# Substitutions in a minibinder against the ELMO domain of ELMO domain-containing protein C

The target is the ELMO domain of ELMO domain-containing protein C from Dictyostelium discoideum.

Target sequence: DHEEYLKHLWSLLYPEQEFQKKSPLWKKFGFQSDDPTRDFRGMGIMGLLNLIHLVQHHNDWVQEILAQDRDYPFAVAGINISNLIFEVFQISEDSLQQPWYSSFWSSSYMAMLCSMSRHNDHAFEELYFLIFNLLDHLWIQMNATYMMFPLVIKKLKSQLNEIS

Starting binder: MALTEEEIKEIIKVLFEAIKGLKIAVFSKDPKERKKGKKQYKKLMKKLFRNFKDFGDGDLDEFEDEIDDFDDSLDN

A model of the two together, with the target as the first chain:
């Protein structure tokens, strides 16, 4: 169920406008179309959560990038970055459903926070932000245009694999 | 000031190693490995806060409090 999270993201991006499930403003933010739900196939809710945290915690940077009129789709780039990070750490949606209340674990709350790094000191969110910054550097370095988006993503993935 | 590409890659490398330590701290069945993982995560995150001015809003004291709570919950 993405709707409540989309309402949250909308309120961060367009606080003076009523939420719209479909809108040209979603495409302006960088989803593929006016209907953002079509971009979360395969990633589920985690791709949307990363975008929310980025806009919430690094809003000045997000607004600066959007104002510079880059030719890449911002939200789609963010979703691709979420997928790359999950591949690097071999994280799957099945690991999110681990029964943390089991007697094998001393604290299900802390284990959940640490296992995904989402709630512990924002390390995962900062990694996401930095990789997004690396994408933007590559975009400029490659003098990229919209049609080159897959090539820039491929280059980013190569660099992350070399670092890991 | 904006970070250079090389600085971004260096921070990402340290973060990868820190998060690997965190995974071990949470998921390893060996208590000695869990302790090493926690130590690795803590050490590398402190390194990031000290060496990179704007990393993680820069609050080392808040981070250390969070890690202490984590240690307490695992010693149950």
């Amino acid at each position: 169920d993405h709707e409540e999270y989309l309402k949250h993201l909308w309120s961060l991006l367009y606080p003076e406008q009523e939420f719209q499930k479909k809108s040209p403003l979603w495409k302006k933010f960088g989803f593929q179309s006016d209907d953002p739900t079509r971009d979360f196939r395969g990633m589920g809710i985690m791709g949307l959560l990363n975008l929310i945290h980025l806009v919430q915690h690094h809003n000045d940077w997000v607004q600066e990038i959007l104002a510079q009129d880059r030719d890449y789709p911002f939200a789609v780039a963010g979703i691709n970055i979420s997928n790359l990070i999950f591949e690097v750490f071999q994280i799957s949606e099945d690991s999110l459903q681990q029964p943390w209340y089991s007697s094998f674990w001393s604290s299900s709350y802390m284990a959940m926070l640490c296992s995904m790094s989402r709630h512990n000191d924002h390390a995962f969110e900062e990694l996401y932000f930095l990789i997004f910054n690396l994408l933007d550097h590559l975009w400029i370095q490659m003098n990229a245009t919209y049609m080159m988006f897959p090539l820039v993503i491929k280059k980013l993935k190569s660099q992350l694999n070399e670092i890991s | 000031m904006a970070l250079t590409e090389e600085e971004i890659k260096e921070i990402i490398k340290v973060l990868f190693e820190a998060i690997k330590g965190l995974k071990i701290a949470v998921f390893s069945k060996d208590p000695k490995e869990r302790k090493k993982g926690k130590k690795q995560y803590k050490k590398l995150m402190k390194k990031l806060f000290r060496n990179f001015k704007d990393f993680g809003d820069g609050d080392l004291d808040e981070f250390e409090d969070e890690i202490d709570d984590f240690d307490d919950s695992l010693d149950n």

All structures and outcomes below are model predictions, and none has been checked by experiment.

## L15M and S73N

The L15M and S73N mutant is probably inferior to the starting binder by the score. In binder helix 1, methionine keeps leucine's contact with target L127 and adds A123, while N73 in helix 3 only grazes target F104. The binder also shifts position, obscuring the cause. The starting design remains the baseline.

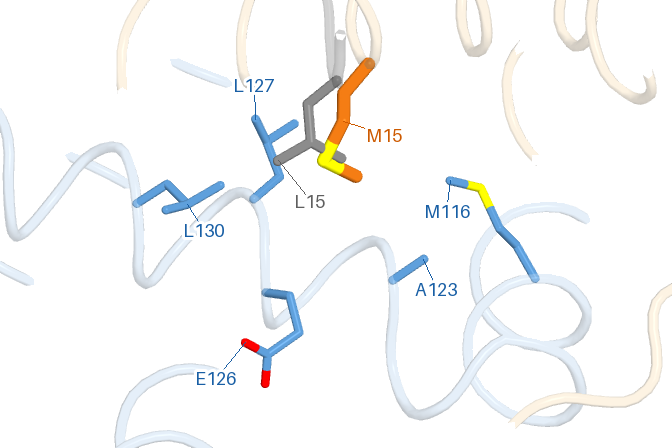
L15M near target A123 and L127, with the old side chain gray, the new one orange and target residues blue. These views use one predicted model apiece and draw its polar contacts as dashes; the description keeps to bonds found in a majority of the models.

## S73Y

Substituting tyrosine for binder S73 is predicted to improve binding. Serine has no lasting partner, whereas tyrosine rests against target H119, suggesting that a large ring spans a gap that short side chains cannot. S73Y enters the baseline.

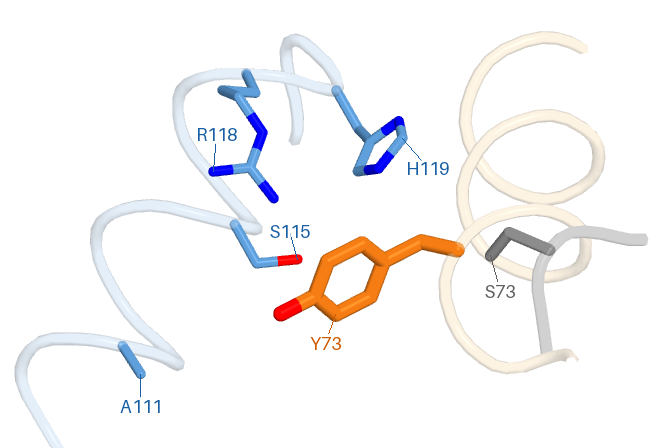
S73Y near target R118 and H119, with the old binder overlaid on the new pose.

## K23Q and F70Y

Together, K23Q and F70Y are slightly superior by the score. In helix 1, lysine only brushes target Q90, but glutamine lies against target F89 and hydrogen-bonds to its backbone. Binder position 70, in helix 3, trades a marginal contact with target H119 for one with M116. The hydrogen bond may help, although neither substitution is isolated. Both are kept.

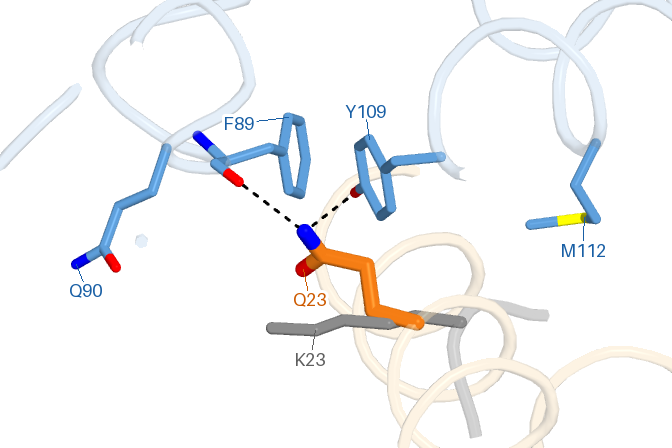
K23Q beside target F89 and Q90.

## F63Y and E66N

The helix 3 pair F63Y and E66N is predicted to improve binding slightly. Tyrosine reaches target D121, where phenylalanine had no stable contact. Asparagine gives up glutamate's hydrogen bond to target H119, but also removes a negative charge that lay near target D121 in the starting design. Either the added packing or reduced repulsion could explain the gain, and both substitutions carry forward.

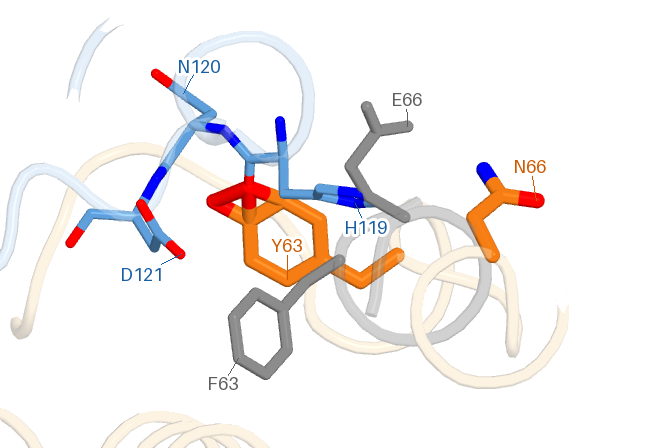
F63Y and E66N with target H119, N120 and D121.

## I11K and E62D

Predicted binding is essentially unchanged by I11K with E62D. In helix 1, lysine preserves isoleucine's contact with target L130, plausibly through its hydrocarbon stem. Neither acid at position 62 in helix 3 engages the target. The baseline stands.

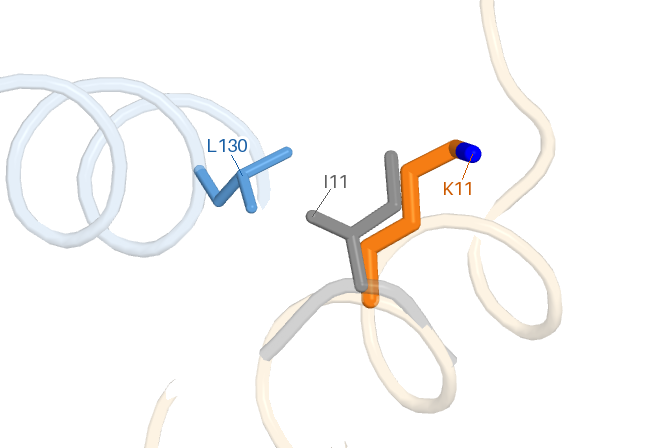
I11K next to target L130.

## I11R and I19F

By the score, the helix 1 mutant with I11R and I19F is slightly superior. Arginine stays against target L130. Phenylalanine retains isoleucine's contacts with target F89, A123 and F124 and adds L127, so it may fill this hydrophobic patch more completely. Elsewhere, binder Y70 gains a hydrogen bond to target D121, while binder Q23 leaves target F89. The credit cannot be divided, and both substitutions join the baseline.

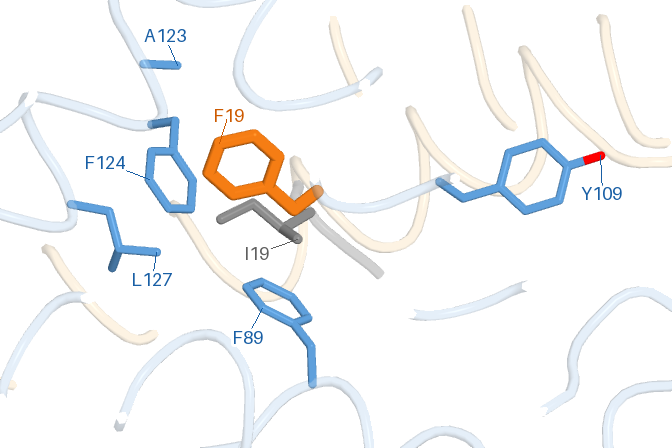
I19F among target F89, A123, F124 and L127.

## F16M

F16M, in helix 1, is predicted to impair binding. The phenylalanine ring touches target F89, L127, L160, I163 and S164, of which methionine keeps only S164. A slender, flexible chain apparently cannot replace a broad ring in this largely nonpolar site. The baseline retains F16.

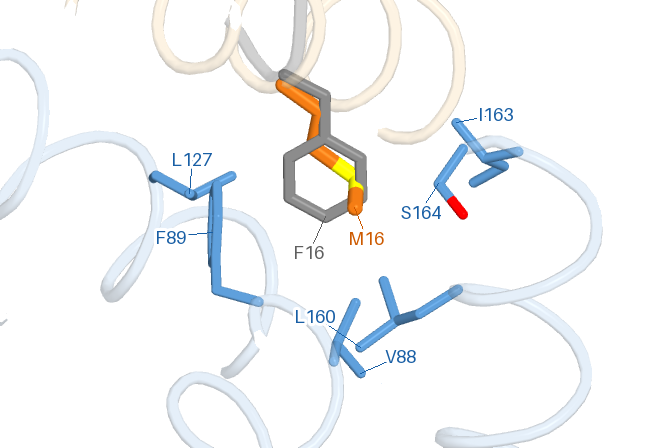
F16M with target F89, L127, L160, I163 and S164.

## N66E and Y70F

Restoring the original helix 3 residues with N66E and Y70F gives a mutant that is inferior by the score. Glutamate forms a salt bridge with target R118, where asparagine merely skimmed target N120. Phenylalanine still meets target M116, but loses tyrosine's packing against N120 and D121 and its hydrogen bonds to D121 and the M116 backbone. Those losses may outweigh the salt bridge. Neither substitution is adopted.

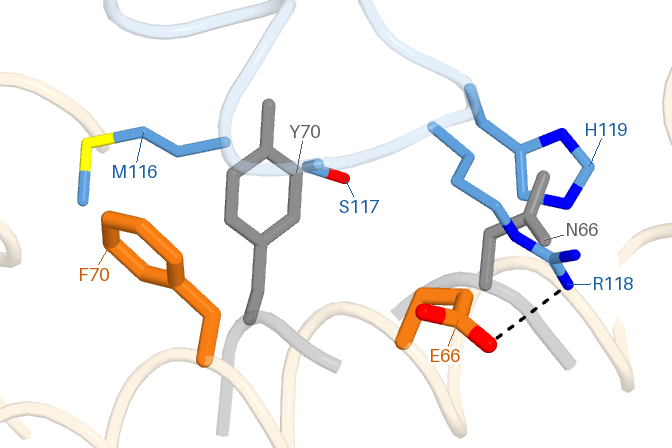
N66E and Y70F near target M116 and R118, with the old binder overlaid on the new pose.

## D61K and I67L

The D61K and I67L mutant is about level with the baseline by the score. Neither helix 3 position holds a target contact before or after. Some helix 1 contacts rearrange without evident net benefit, and the pair is set aside.

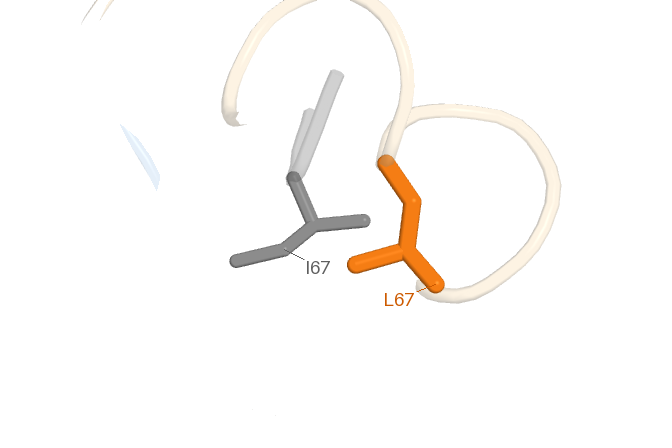
I67L, with no target residue close enough to be drawn.

## F49R and K53N

Combining F49R with K53N is predicted to impair binding. In helix 2, arginine makes a salt bridge to target D121 where phenylalanine had no steady partner; loop position 53 stays unengaged. Meanwhile, binder Y70 loses its hydrogen bond to that aspartate and its packing against target M116 and N120. Arginine may be competing for an occupied partner. The baseline is unchanged.

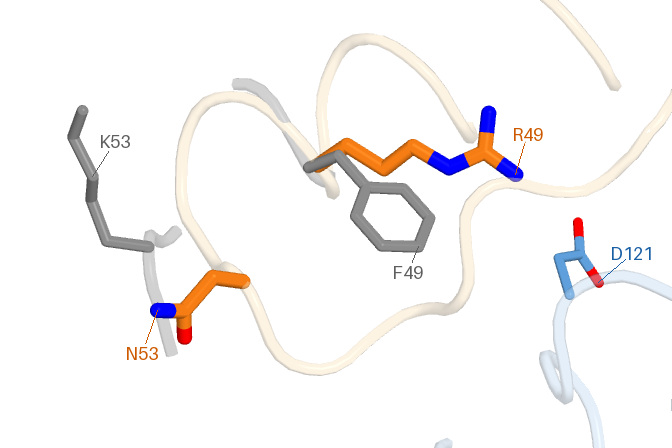
F49R and K53N with target D121.

## D69Q

D69Q, in helix 3, proves inferior by the score. Aspartate grazes target N120, and glutamine grazes both H119 and N120, which does not explain the result. Farther away, binder I8 loses target L134 and H137, though the link is unclear. D69 stays.

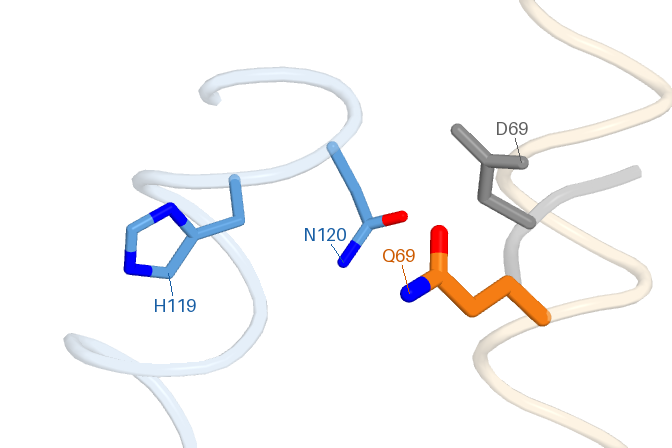
D69Q beside target H119 and N120.

## F16L

Leucine in place of binder F16 is predicted to impair binding. It keeps target L127 and S164 and picks up V88, but no longer reaches F89, L160 or I163. Taken with F16M, this suggests that the site needs the ring's size and shape as well as its hydrophobicity. The substitution is dropped.

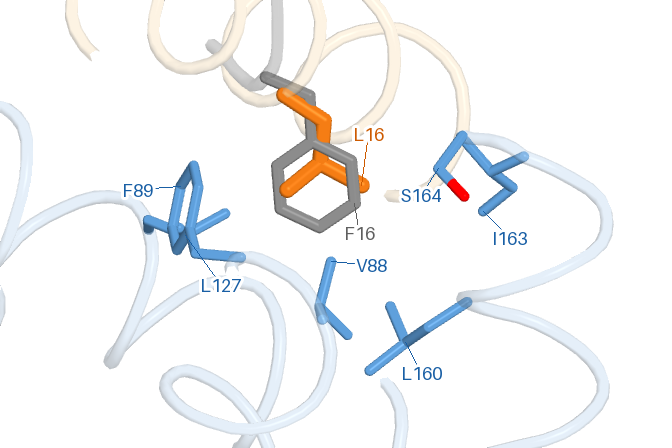
F16L among target V88, F89, L127, L160, I163 and S164.

## F19L and Y70F

With F19L and Y70F, the binder is probably inferior by the score. Leucine holds target F89 but releases A123, F124 and L127. Phenylalanine at position 70 lies against target M116, H119 and N120 without tyrosine's hydrogen bonds. Either the smaller side chain or the missing hydroxyl could be responsible, and the baseline keeps both original residues, F19 and Y70.

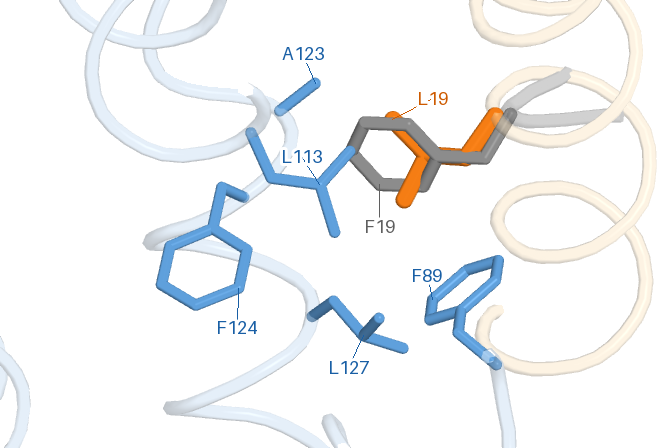
F19L with target F89, A123, F124 and L127.

## K13M

K13M makes no appreciable difference to predicted binding. Both side chains reach target I163 from helix 1, so lysine's stem may already supply the nonpolar contact. Binder Y70 loses its hydrogen bond to target D121 here too, a caution against treating that bond as decisive. K13 remains.

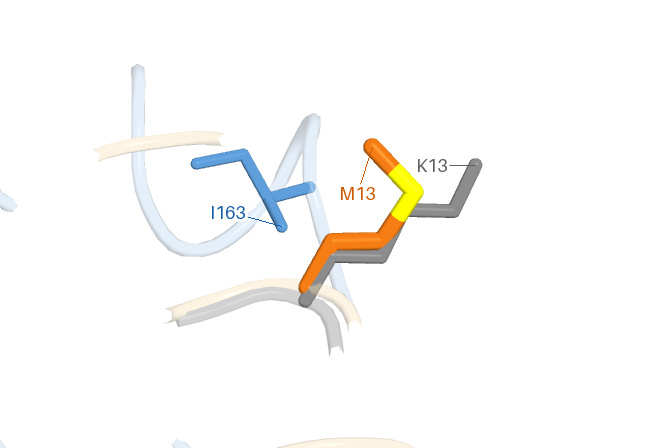
K13M next to target I163.

## I8H and F27I

The helix 1 substitutions I8H and F27I are predicted to impair binding severely. Histidine keeps target L130, N133 and H137 but loses L134. It hydrogen-bonds to target H137, while the backbone of binder L3 stops doing so. At position 27, phenylalanine touches target W100, W105, Y109 and M112; isoleucine keeps only W105 and meets L96 and Y101 instead. Disturbed hydrophobic packing at both ends of the helix is a plausible cause, though each substitution's share is unknown. Neither is kept.

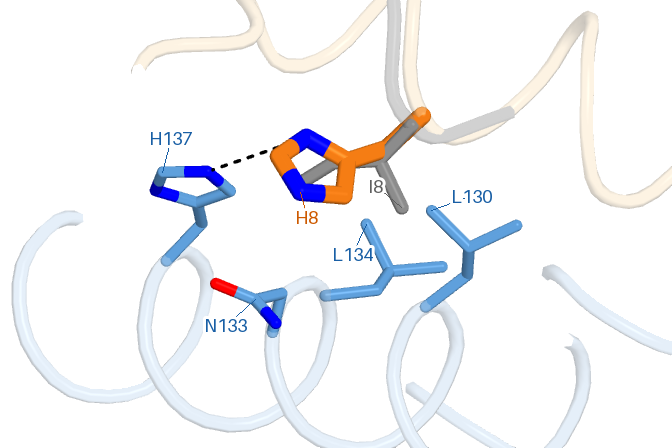
I8H with target L130, N133, L134 and H137.

## The resulting design

The best design carries I11R, I19F, K23Q, F63Y, E66N, F70Y and S73Y. It is far superior to the start by the score, and its interface is predicted with moderate confidence.

Final binder: MALTEEEIKERIKVLFEAFKGLQIAVFSKDPKERKKGKKQYKKLMKKLFRNFKDFGDGDLDEYEDNIDDYDDYLDN

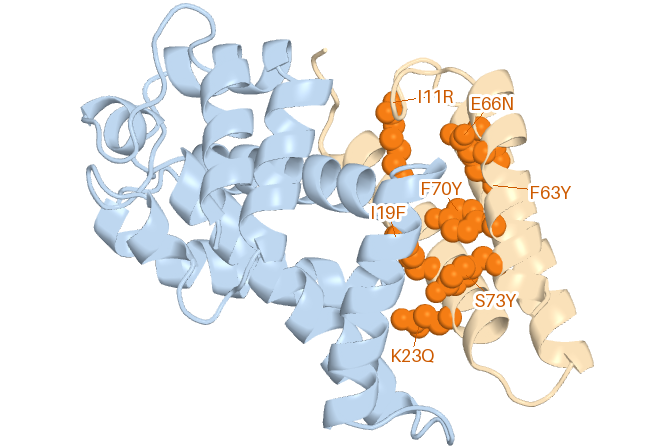
The final complex, with the target pale blue, the binder pale orange and side chains that differ from the start as orange spheres.

## What this target wants from a binder

The predictions favor a hydrophobic face on binder helix 1. Binder I8 and I12 cover the target helix around L130, while rings at F16 and F19 meet target F89 and L127, and binder F27 reaches the target's aromatic patch around W105. The case for a ring is clearest at position 16, where substitutions were made alone. Binder positions 11 and 13 tolerate long, positively charged side chains, and Q23 ends up hydrogen-bonded to target Y101.

On helix 3, the favored combination is tyrosine at 63, 70 and 73 with neutral asparagine at 66, facing the target stretch from M116 to D121. Only Y73 shows its benefit in isolation.

The predictions argue against replacing the helix 1 rings with aliphatic chains, or trading established packing for a new polar contact. Mutants that gain a salt bridge or hydrogen bond can still fare worse when existing contacts give way.